# Fitting a nanobody to bacterial thioredoxin

An exposed tryptophan, just before the pair of catalytic cysteines, is the landmark of this site on bacterial thioredoxin. The starting nanobody surrounds it with framework, CDR2 and CDR3 side chains, while CDR3 also forms backbone hydrogen bonds with neighboring target loops.

Target sequence: MASEKIQNLDNDSFDATVTEASTPVLVDFWAPWCGPCKAIAPILEELAGELDGKVSICKVDVDSNSELAGKFNIRAIPTILIFKGGEVVDQVVGMTSKADLSSKLQAQL

Starting nanobody: QVQLVESGGGLVQAGGSLRLSCAASGFTVSDYTMAWFRRAPGKEREFVAAIDDEDGSTYYTDSVKGRFTISRDHAKNTVSLQMNSLRPEDTAVYYCARIDEDLAYFGRDDLGYWGQGTRVTVSA

Co-folded model of the target and the binder:
């Protein structure tokens, strides 16, 4: 369950939200049936609050957005991509810690 | 060594039913989220259904909701997919998968724990 600060993206909204953004964007590729994806969700909620106005945190459901997942060659979930200036600048595959994600996001500020 | 063997596929008329079975060895099915995926000719594997390891919550892709039911049998160490009201667009090879606790594989590669598949053909 995402807060109002975390935006769910689809094929139509991705470019406007991520490619044209002036701040770093974290995109979490996930699915409802994926246990480790659900375990990451609270971490993302905390970061969205703590870094509000500095980064955007977004999610893509790979079941509904297979073309978008294919574009970035997402083969496993959770996969987190961090974008800056429309380019992927970092990637995390699998479960990770809040400290790791916070450090990676802050490095892009 | 982990093995997953699907069975129960075949040819069926539209509106008909099939029950797929997935026999697991090398692990206990109730300790993992188990899933069914399918691959139609020329397409990527797509998610069909899953059953959660803890509480048995079930998940279905929208196109099969109300028609397909995933279940597991702890004593037989199997996962099943009951497919009712079949449509020609359900024609595919169906794969049983175990979802790892740290990372879930999906999509076009044979990464992770998958069976060899069982073919379902639904004729008009």
């Amino acid at each position: 369950m995402a807060s109002e600060k975390i935006q769910n993206l689809d094929n139509d909204s991705f470019d406007a939200t991520v490619t044209e953004a002036s701040t770093p964007v974290l995109v979490d590729f996930w699915a409802p049936w994926c246990g480790p994806c659900k375990a990451i969700a609270p971490i993302l909620e905390e970061l969205a609050g703590e870094l509000d106005g500095k980064v955007s945190i977004c999610k893509v459901d790979v079941d509904s957005n297979s073309e978008l997942a294919g574009k970035f060659n997402i083969r496993a979930i959770p996969t987190i991509l961090i974008f800056k200036g429309g380019e992927v600048v970092d990637q995390v595959v699998g479960m990770t810690s809040k400290a790791d994600l916070s450090s990676k996001l802050q490095a892009q500020l | 060594q982990v093995q997953l063997v699907e069975s129960g596929g075949g040819l069926v008329q539209a509106g008909g039913s099939l029950r797929l079975s997935c026999a697991a060895s090398g692990f206990t099915v109730s300790d993992y989220t188990m899933a069914w995926f399918r691959r139609a000719p020329g397409k990527e594997r797509e998610f069909v259904a899953a059953i959660d390891d803890e509480d048995g919550s079930t998940y279905y892709t929208d196109s099969v909701k109300g028609r397909f039911t995933i279940s597991r049998d702890h004593a037989k160490n199997t996962v099943s997919l009951q497919m009712n009201s079949l449509r020609p667009e359900d024609t595919a090879v169906y794969y049983c998968a175990r979802i790892d606790e740290d990372l879930a594989y999906f999509g076009r590669d044979d990464l992770g724990y998958w069976g060899q598949g069982t073919r379902v053909t639904v004729s008009a």

All structures here are computed, and each mutation's effect is deduced from the predicted interface rather than measured. Numbering runs sequentially along each chain, not by an antibody scheme. Every mutation is in the binder, and each step starts from the current lead, the best design so far.

## CDR3 along the target's loops

Problem 1. Asp100 grazes target Pro36, while Leu103 rests against target Ala76, Ile77 and Val93. What do Asp100Tyr and Leu103Ser do together?

Solution. They are expected to hurt badly, and no reliable binding pose emerges. Added bulk at 100 or lost hydrophobic surface at 103 could be responsible.

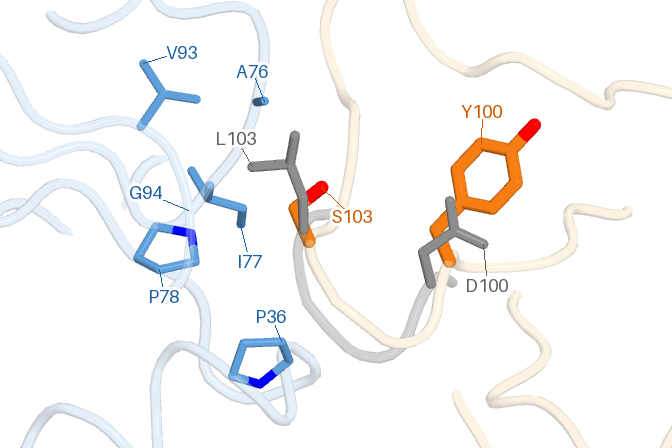
Leu103Ser and Asp100Tyr near target Pro36, Ala76, Ile77 and Val93, with old side chains gray, new ones orange and target residues blue. Only one of the repeated predictions is pictured each time, with dashes for its possible hydrogen bonds; the text goes by what most predictions agree on, which may be fewer bonds.

Problem 2. Ala104 touches target Trp33 and shares a backbone hydrogen bond with target Ile77. Phe106 lies against target Val62 and Ile74 through Ile77, bonding to the Arg75 backbone. How do Ala104Leu and Phe106Gln fare?

Solution. This pair is also expected to hurt severely, leaving the pose uncertain. Leucine may crowd a tight spot, and polar glutamine may suit a largely hydrophobic patch poorly.

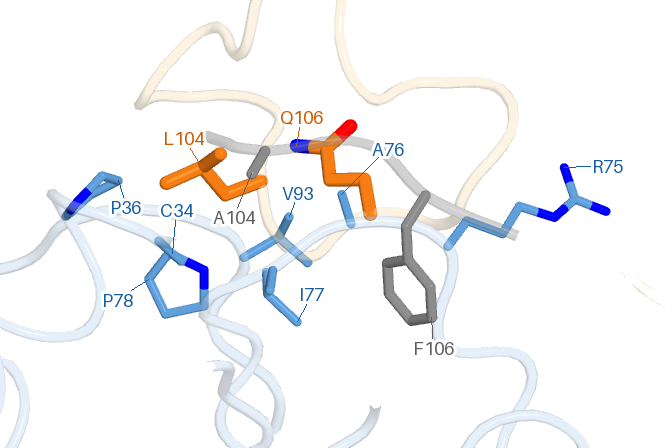
Phe106Gln and Ala104Leu, laid onto the earlier pose, near target Cys34, Arg75, Ala76 and Ile77.

Problem 3. What if those same contacts are handed to tryptophan and isoleucine, with Ala104Trp and Phe106Ile?

Solution. The step is expected to hurt, and its contacts cannot be trusted. Tryptophan may be too large where the two backbones meet, though neither mutation is isolated here.

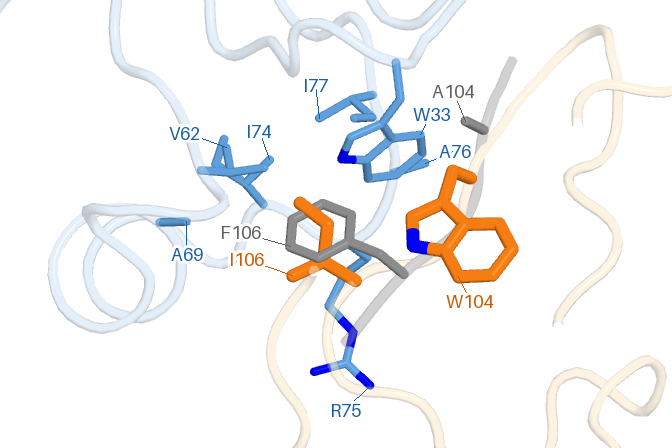
Phe106Ile and Ala104Trp near target Trp33, Val62, Ile74 and Ile77.

Problem 4. Does Leu103Thr alone matter, given leucine's contacts with target Ala76, Ile77 and Val93?

Solution. It is expected to make little difference and is not kept. Threonine touches target Gly94 instead, suggesting that leucine's particular contacts are replaceable.

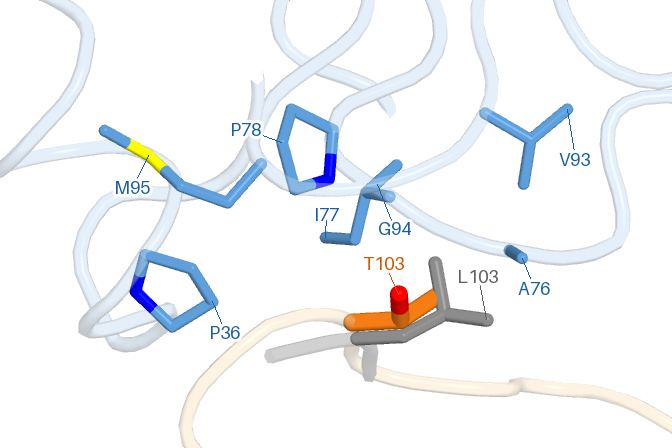
Leu103Thr among target Ala76, Ile77, Val93 and Gly94.

Problem 5. Asp102 pairs its backbone with that of target Met95, and Arg108 skims target Gly70. What follows from Asp102Leu and Arg108Met?

Solution. Together they are expected to hurt, with no dependable pose. Leucine can make the same backbone bond in principle, so the cost may lie in an altered loop shape or exposed hydrophobic surface.

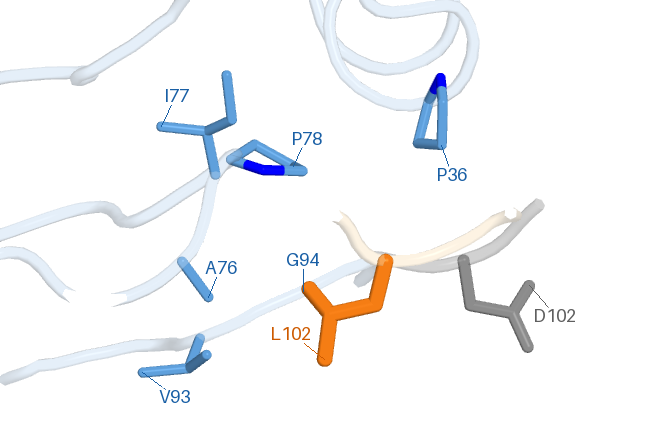
Asp102Leu near target Pro36, Pro78, Val93 and Gly94.

Problem 6. Ser30 in CDR1 has no lasting target contact, and Leu103 still meets target Ala76, Ile77 and Val93. What about Ser30Asp with Leu103Thr?

Solution. No real change is expected, so the current lead stands. Thr103 touches target Ala76 and Gly94, perhaps making up for leucine's contacts, while Asp30 finds no partner.

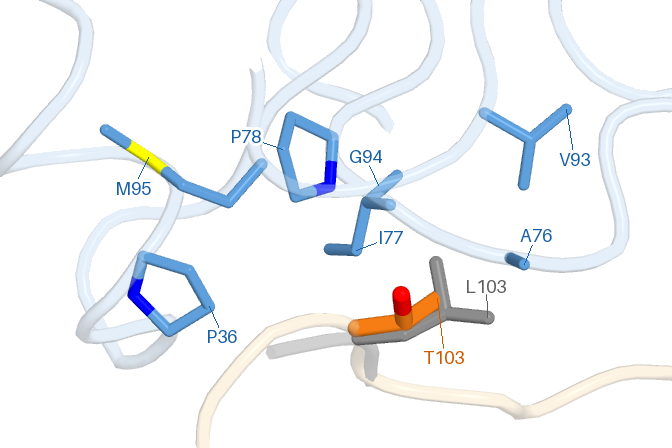
Leu103Thr beside target Ala76, Gly94 and Met95.

## Around target Trp33 and Arg75

Problem 7. Ala104 sits against target Trp33 and bonds to target Ile77, while Asp109 forms a salt bridge with target Arg75. How do Ala104Leu and Asp109Ser fare?

Solution. They are expected to hurt, and the binder cannot be placed reliably. Serine gives up the charge, but enlargement of 104 is the feature shared with steps 2 and 3, making crowding a plausible cause.

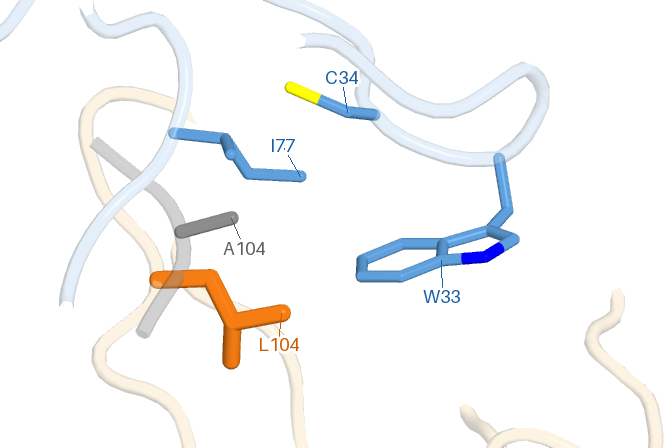
Ala104Leu beside target Trp33, Cys34 and Ile77.

Problem 8. Ile99 contacts target Trp33, and Tyr105 covers target Ala76. What is the effect of Ile99Leu with Tyr105Asp?

Solution. The combination is expected to hurt and yields no convincing pose. Different branching at 99 could disturb the fit to the tryptophan, or a carboxylate could be a poor substitute for the ring at 105.

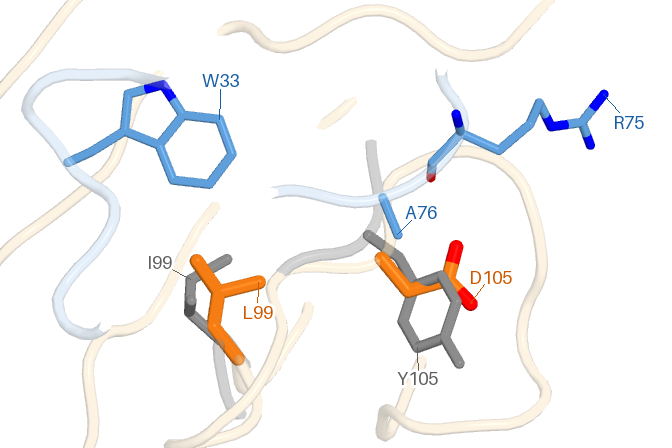
Tyr105Asp and Ile99Leu with target Trp33, Arg75 and Ala76.

Problem 9. Ala50 in CDR2 also touches target Trp33, while Phe106 occupies the patch around target Val62 and Ile74. What do Ala50Glu and Phe106Leu do?

Solution. These are expected to hurt, leaving the contacts unresolved. Forcing a larger, charged group against the tryptophan seems the harsher change, although leucine may contribute.

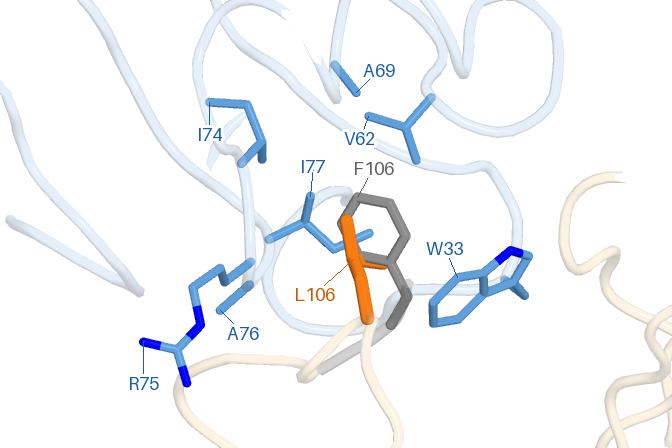
Phe106Leu near target Trp33, Val62, Ile74 and Ile77.

## The flanks of CDR3

Problem 10. Arg108 and Leu111 only brush target Gly70 and Arg75, respectively. What happens with Arg108Asp and Leu111Gly?

Solution. The pair is expected to help, and both mutations enter the current lead. Neither new residue holds a steady target contact, so contacts do not explain the gain. A more negative loop may suit target Arg75, or glycine may let CDR3 settle differently.

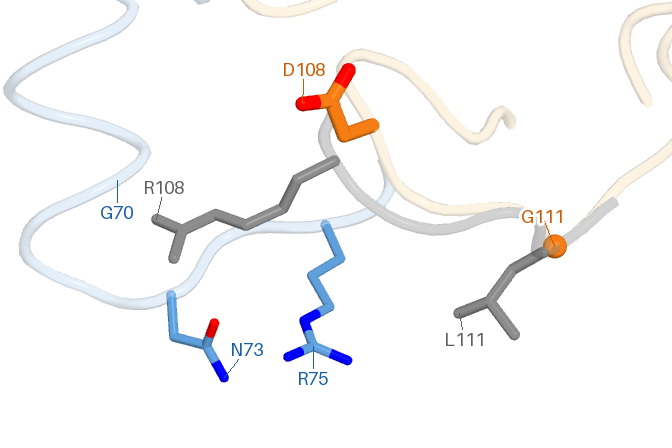
Arg108Asp and Leu111Gly near target Gly70, Asn73 and Arg75.

Problem 11. Val29 in CDR1 has no regular target partner, and Asp100 lightly touches target Pro36. How do Val29Ser and Asp100Gly compare with the current lead?

Solution. They are expected to hurt. Ser29 stays off the target and Gly100 still grazes Pro36, but binder Ala50 loses its contact with target Trp33. One or both original residues may support the binding loops indirectly.

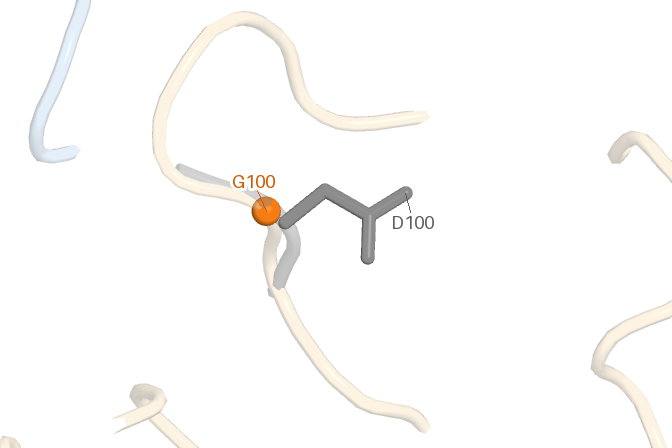
Asp100Gly, with no target residue near enough to draw.

Problem 12. With Asp100 at the edge of target Pro36, and Ala104 against target Trp33 and Ile77, what do Asp100Tyr and Ala104Phe bring?

Solution. The two aromatics are expected to hurt greatly, and no credible pose remains. Every step enlarging 104 has fared poorly, as have both with Tyr100, so crowding at either position is possible.

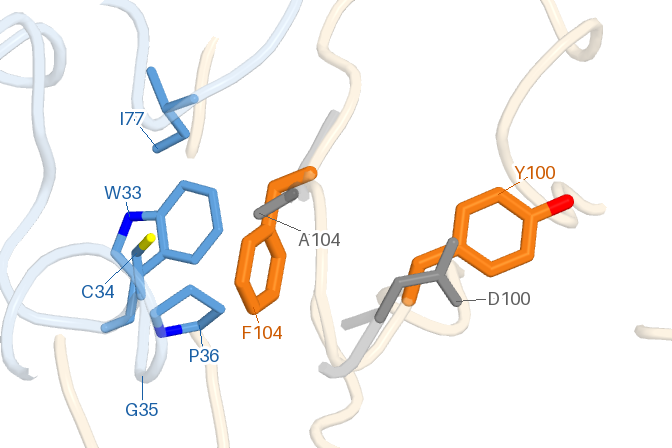
Ala104Phe and Asp100Tyr near target Trp33, Cys34, Pro36 and Ile77.

Problem 13. In the current lead, Asp109 leans on target Arg75 without the earlier salt bridge, and Ser30 has no target partner. What of Ser30Asp with Asp109Ser?

Solution. This step is expected to help, and both mutations are carried forward. Ser109 still lies against target Arg75 and Asp30 makes no steady contact, leaving the gain unexplained. A negative charge at 109 appears unnecessary here.

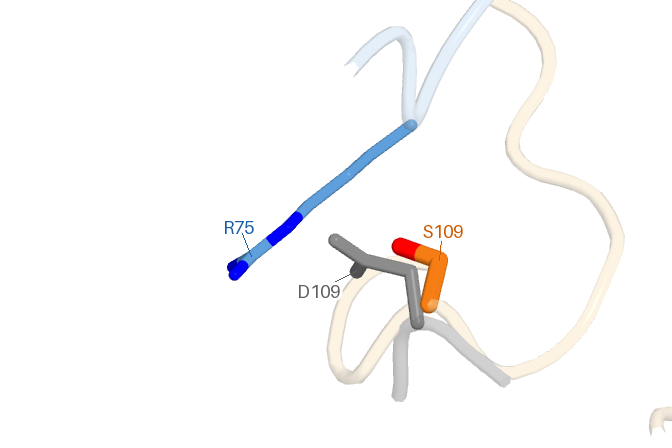
Asp109Ser beside target Arg75.

## The patch at target Val62 and the polar rim

Problem 14. Phe106 now contacts target Trp33, Val62 and Ile74 through Ile77, but lacks its original backbone bond. What does Phe106Ile do alone?

Solution. Isoleucine is expected to help and joins the current lead. It keeps those contacts except Ala76 and regains the backbone hydrogen bond with target Arg75, while binder Leu103 loses touch with target Ile77. A compact, beta-branched hydrophobe may let the backbones align better. This points to Ala104Trp as the trouble in step 3, though the background differed.

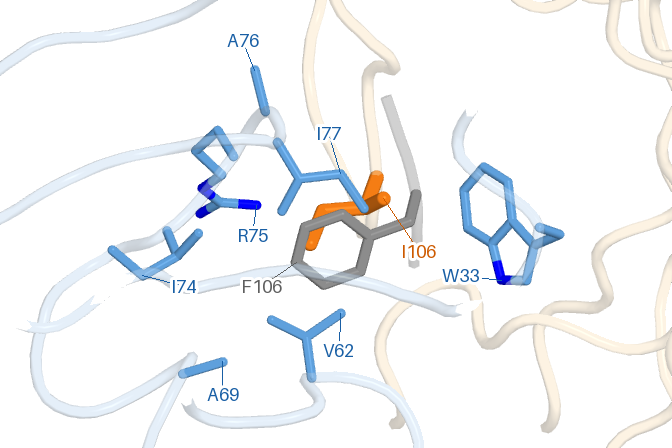
Phe106Ile among target Trp33, Val62, Ile74, Arg75 and Ile77.

Problem 15. Asp52 in CDR2 forms a salt bridge with target Lys38, and Glu101 skims target Pro36. What follows from Asp52Gly and Glu101Leu?

Solution. The expected effect is about neutral, and neither is kept. Gly52 loses the bridge, while Leu101 still grazes target Pro36. The bridge may be worth little, as is common for ion pairs exposed to water.

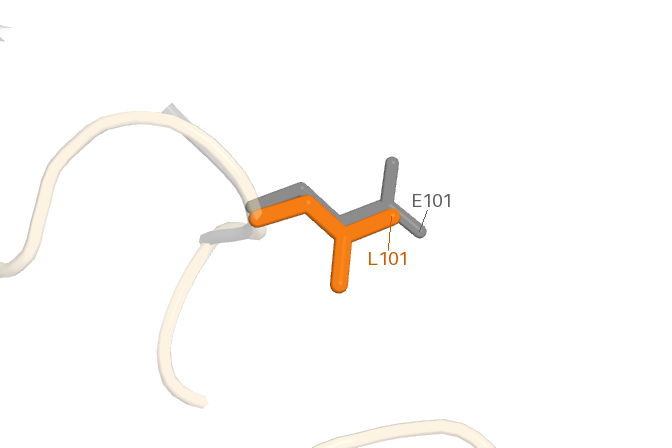
Glu101Leu, with no target residue within drawing range.

Problem 16. Tyr59 lies against target Pro32 and Trp33 and hydrogen-bonds to target Lys38, while Ile106 fills the patch at target Val62. How do Tyr59Val and Ile106Glu fare?

Solution. They are expected to hurt a great deal, with no trustworthy pose. Valine lacks tyrosine's reach and hydroxyl, and glutamate brings charge to a hydrophobic surface. Either could account for the loss.

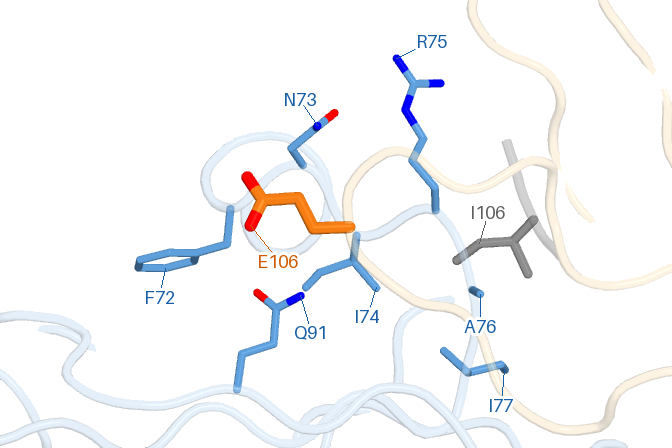
Ile106Glu, laid onto the earlier pose, near target Ile74, Arg75 and Ile77.

Problem 17. Ser109 rests against target Arg75. What does Ser109Phe do?

Solution. Phenylalanine is expected to hurt. It finds no steady target contact, and the salt bridge between binder framework Glu44 and target Arg75 disappears. The ring may disrupt an arrangement that accommodates the smaller serine or aspartate.

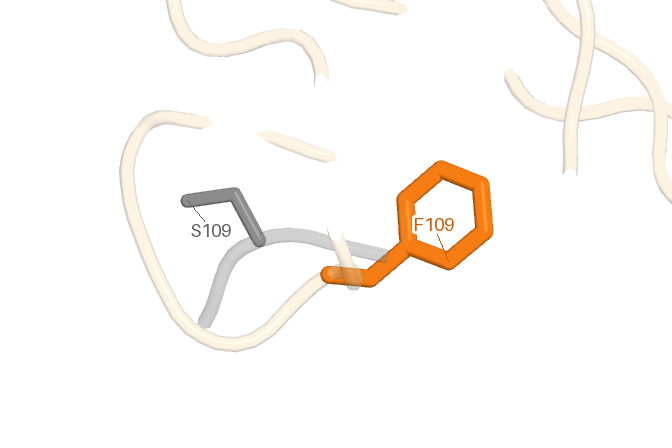
Ser109Phe, with the old binder laid onto the new pose and no target residue close enough to draw.

## The whole interface

The best design comes from step 14 and carries Ser30Asp, Phe106Ile, Arg108Asp, Asp109Ser and Leu111Gly. Together these are expected to help greatly relative to the start, although the interface is predicted with only moderate confidence.

Final nanobody: QVQLVESGGGLVQAGGSLRLSCAASGFTVDDYTMAWFRRAPGKEREFVAAIDDEDGSTYYTDSVKGRFTISRDHAKNTVSLQMNSLRPEDTAVYYCARIDEDLAYIGDSDGGYWGQGTRVTVSA

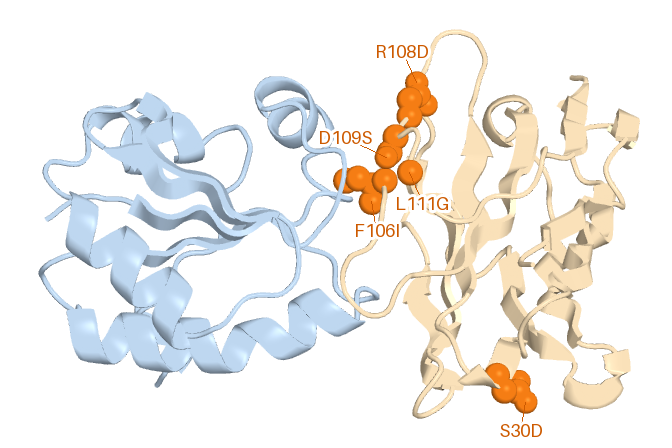
The final complex, with the target pale blue, the binder pale orange and side chains that differ from the start as orange spheres.

The predictions favor a binder that encloses target Trp33 with aromatic and aliphatic side chains, here Phe37, Phe47, Ala50, Tyr59, Ile99, Ala104 and Ile106. CDR3 anchors this arrangement through backbone hydrogen bonds from binder positions 102, 104 and 106 to target Met95, Ile77 and Arg75, respectively.

Single mutations give the clearest preferences: isoleucine over phenylalanine at 106, a small residue at 109 beside target Arg75, and either leucine or threonine at 103. Paired mutations suggest, less firmly, keeping alanine at 50 and 104, tyrosine at 59 and 105, aspartate at 100 and 102, and Asp108 with Gly111. The favored designs avoid bulk at 104 and 109, charge at 50, and polar side chains at 106.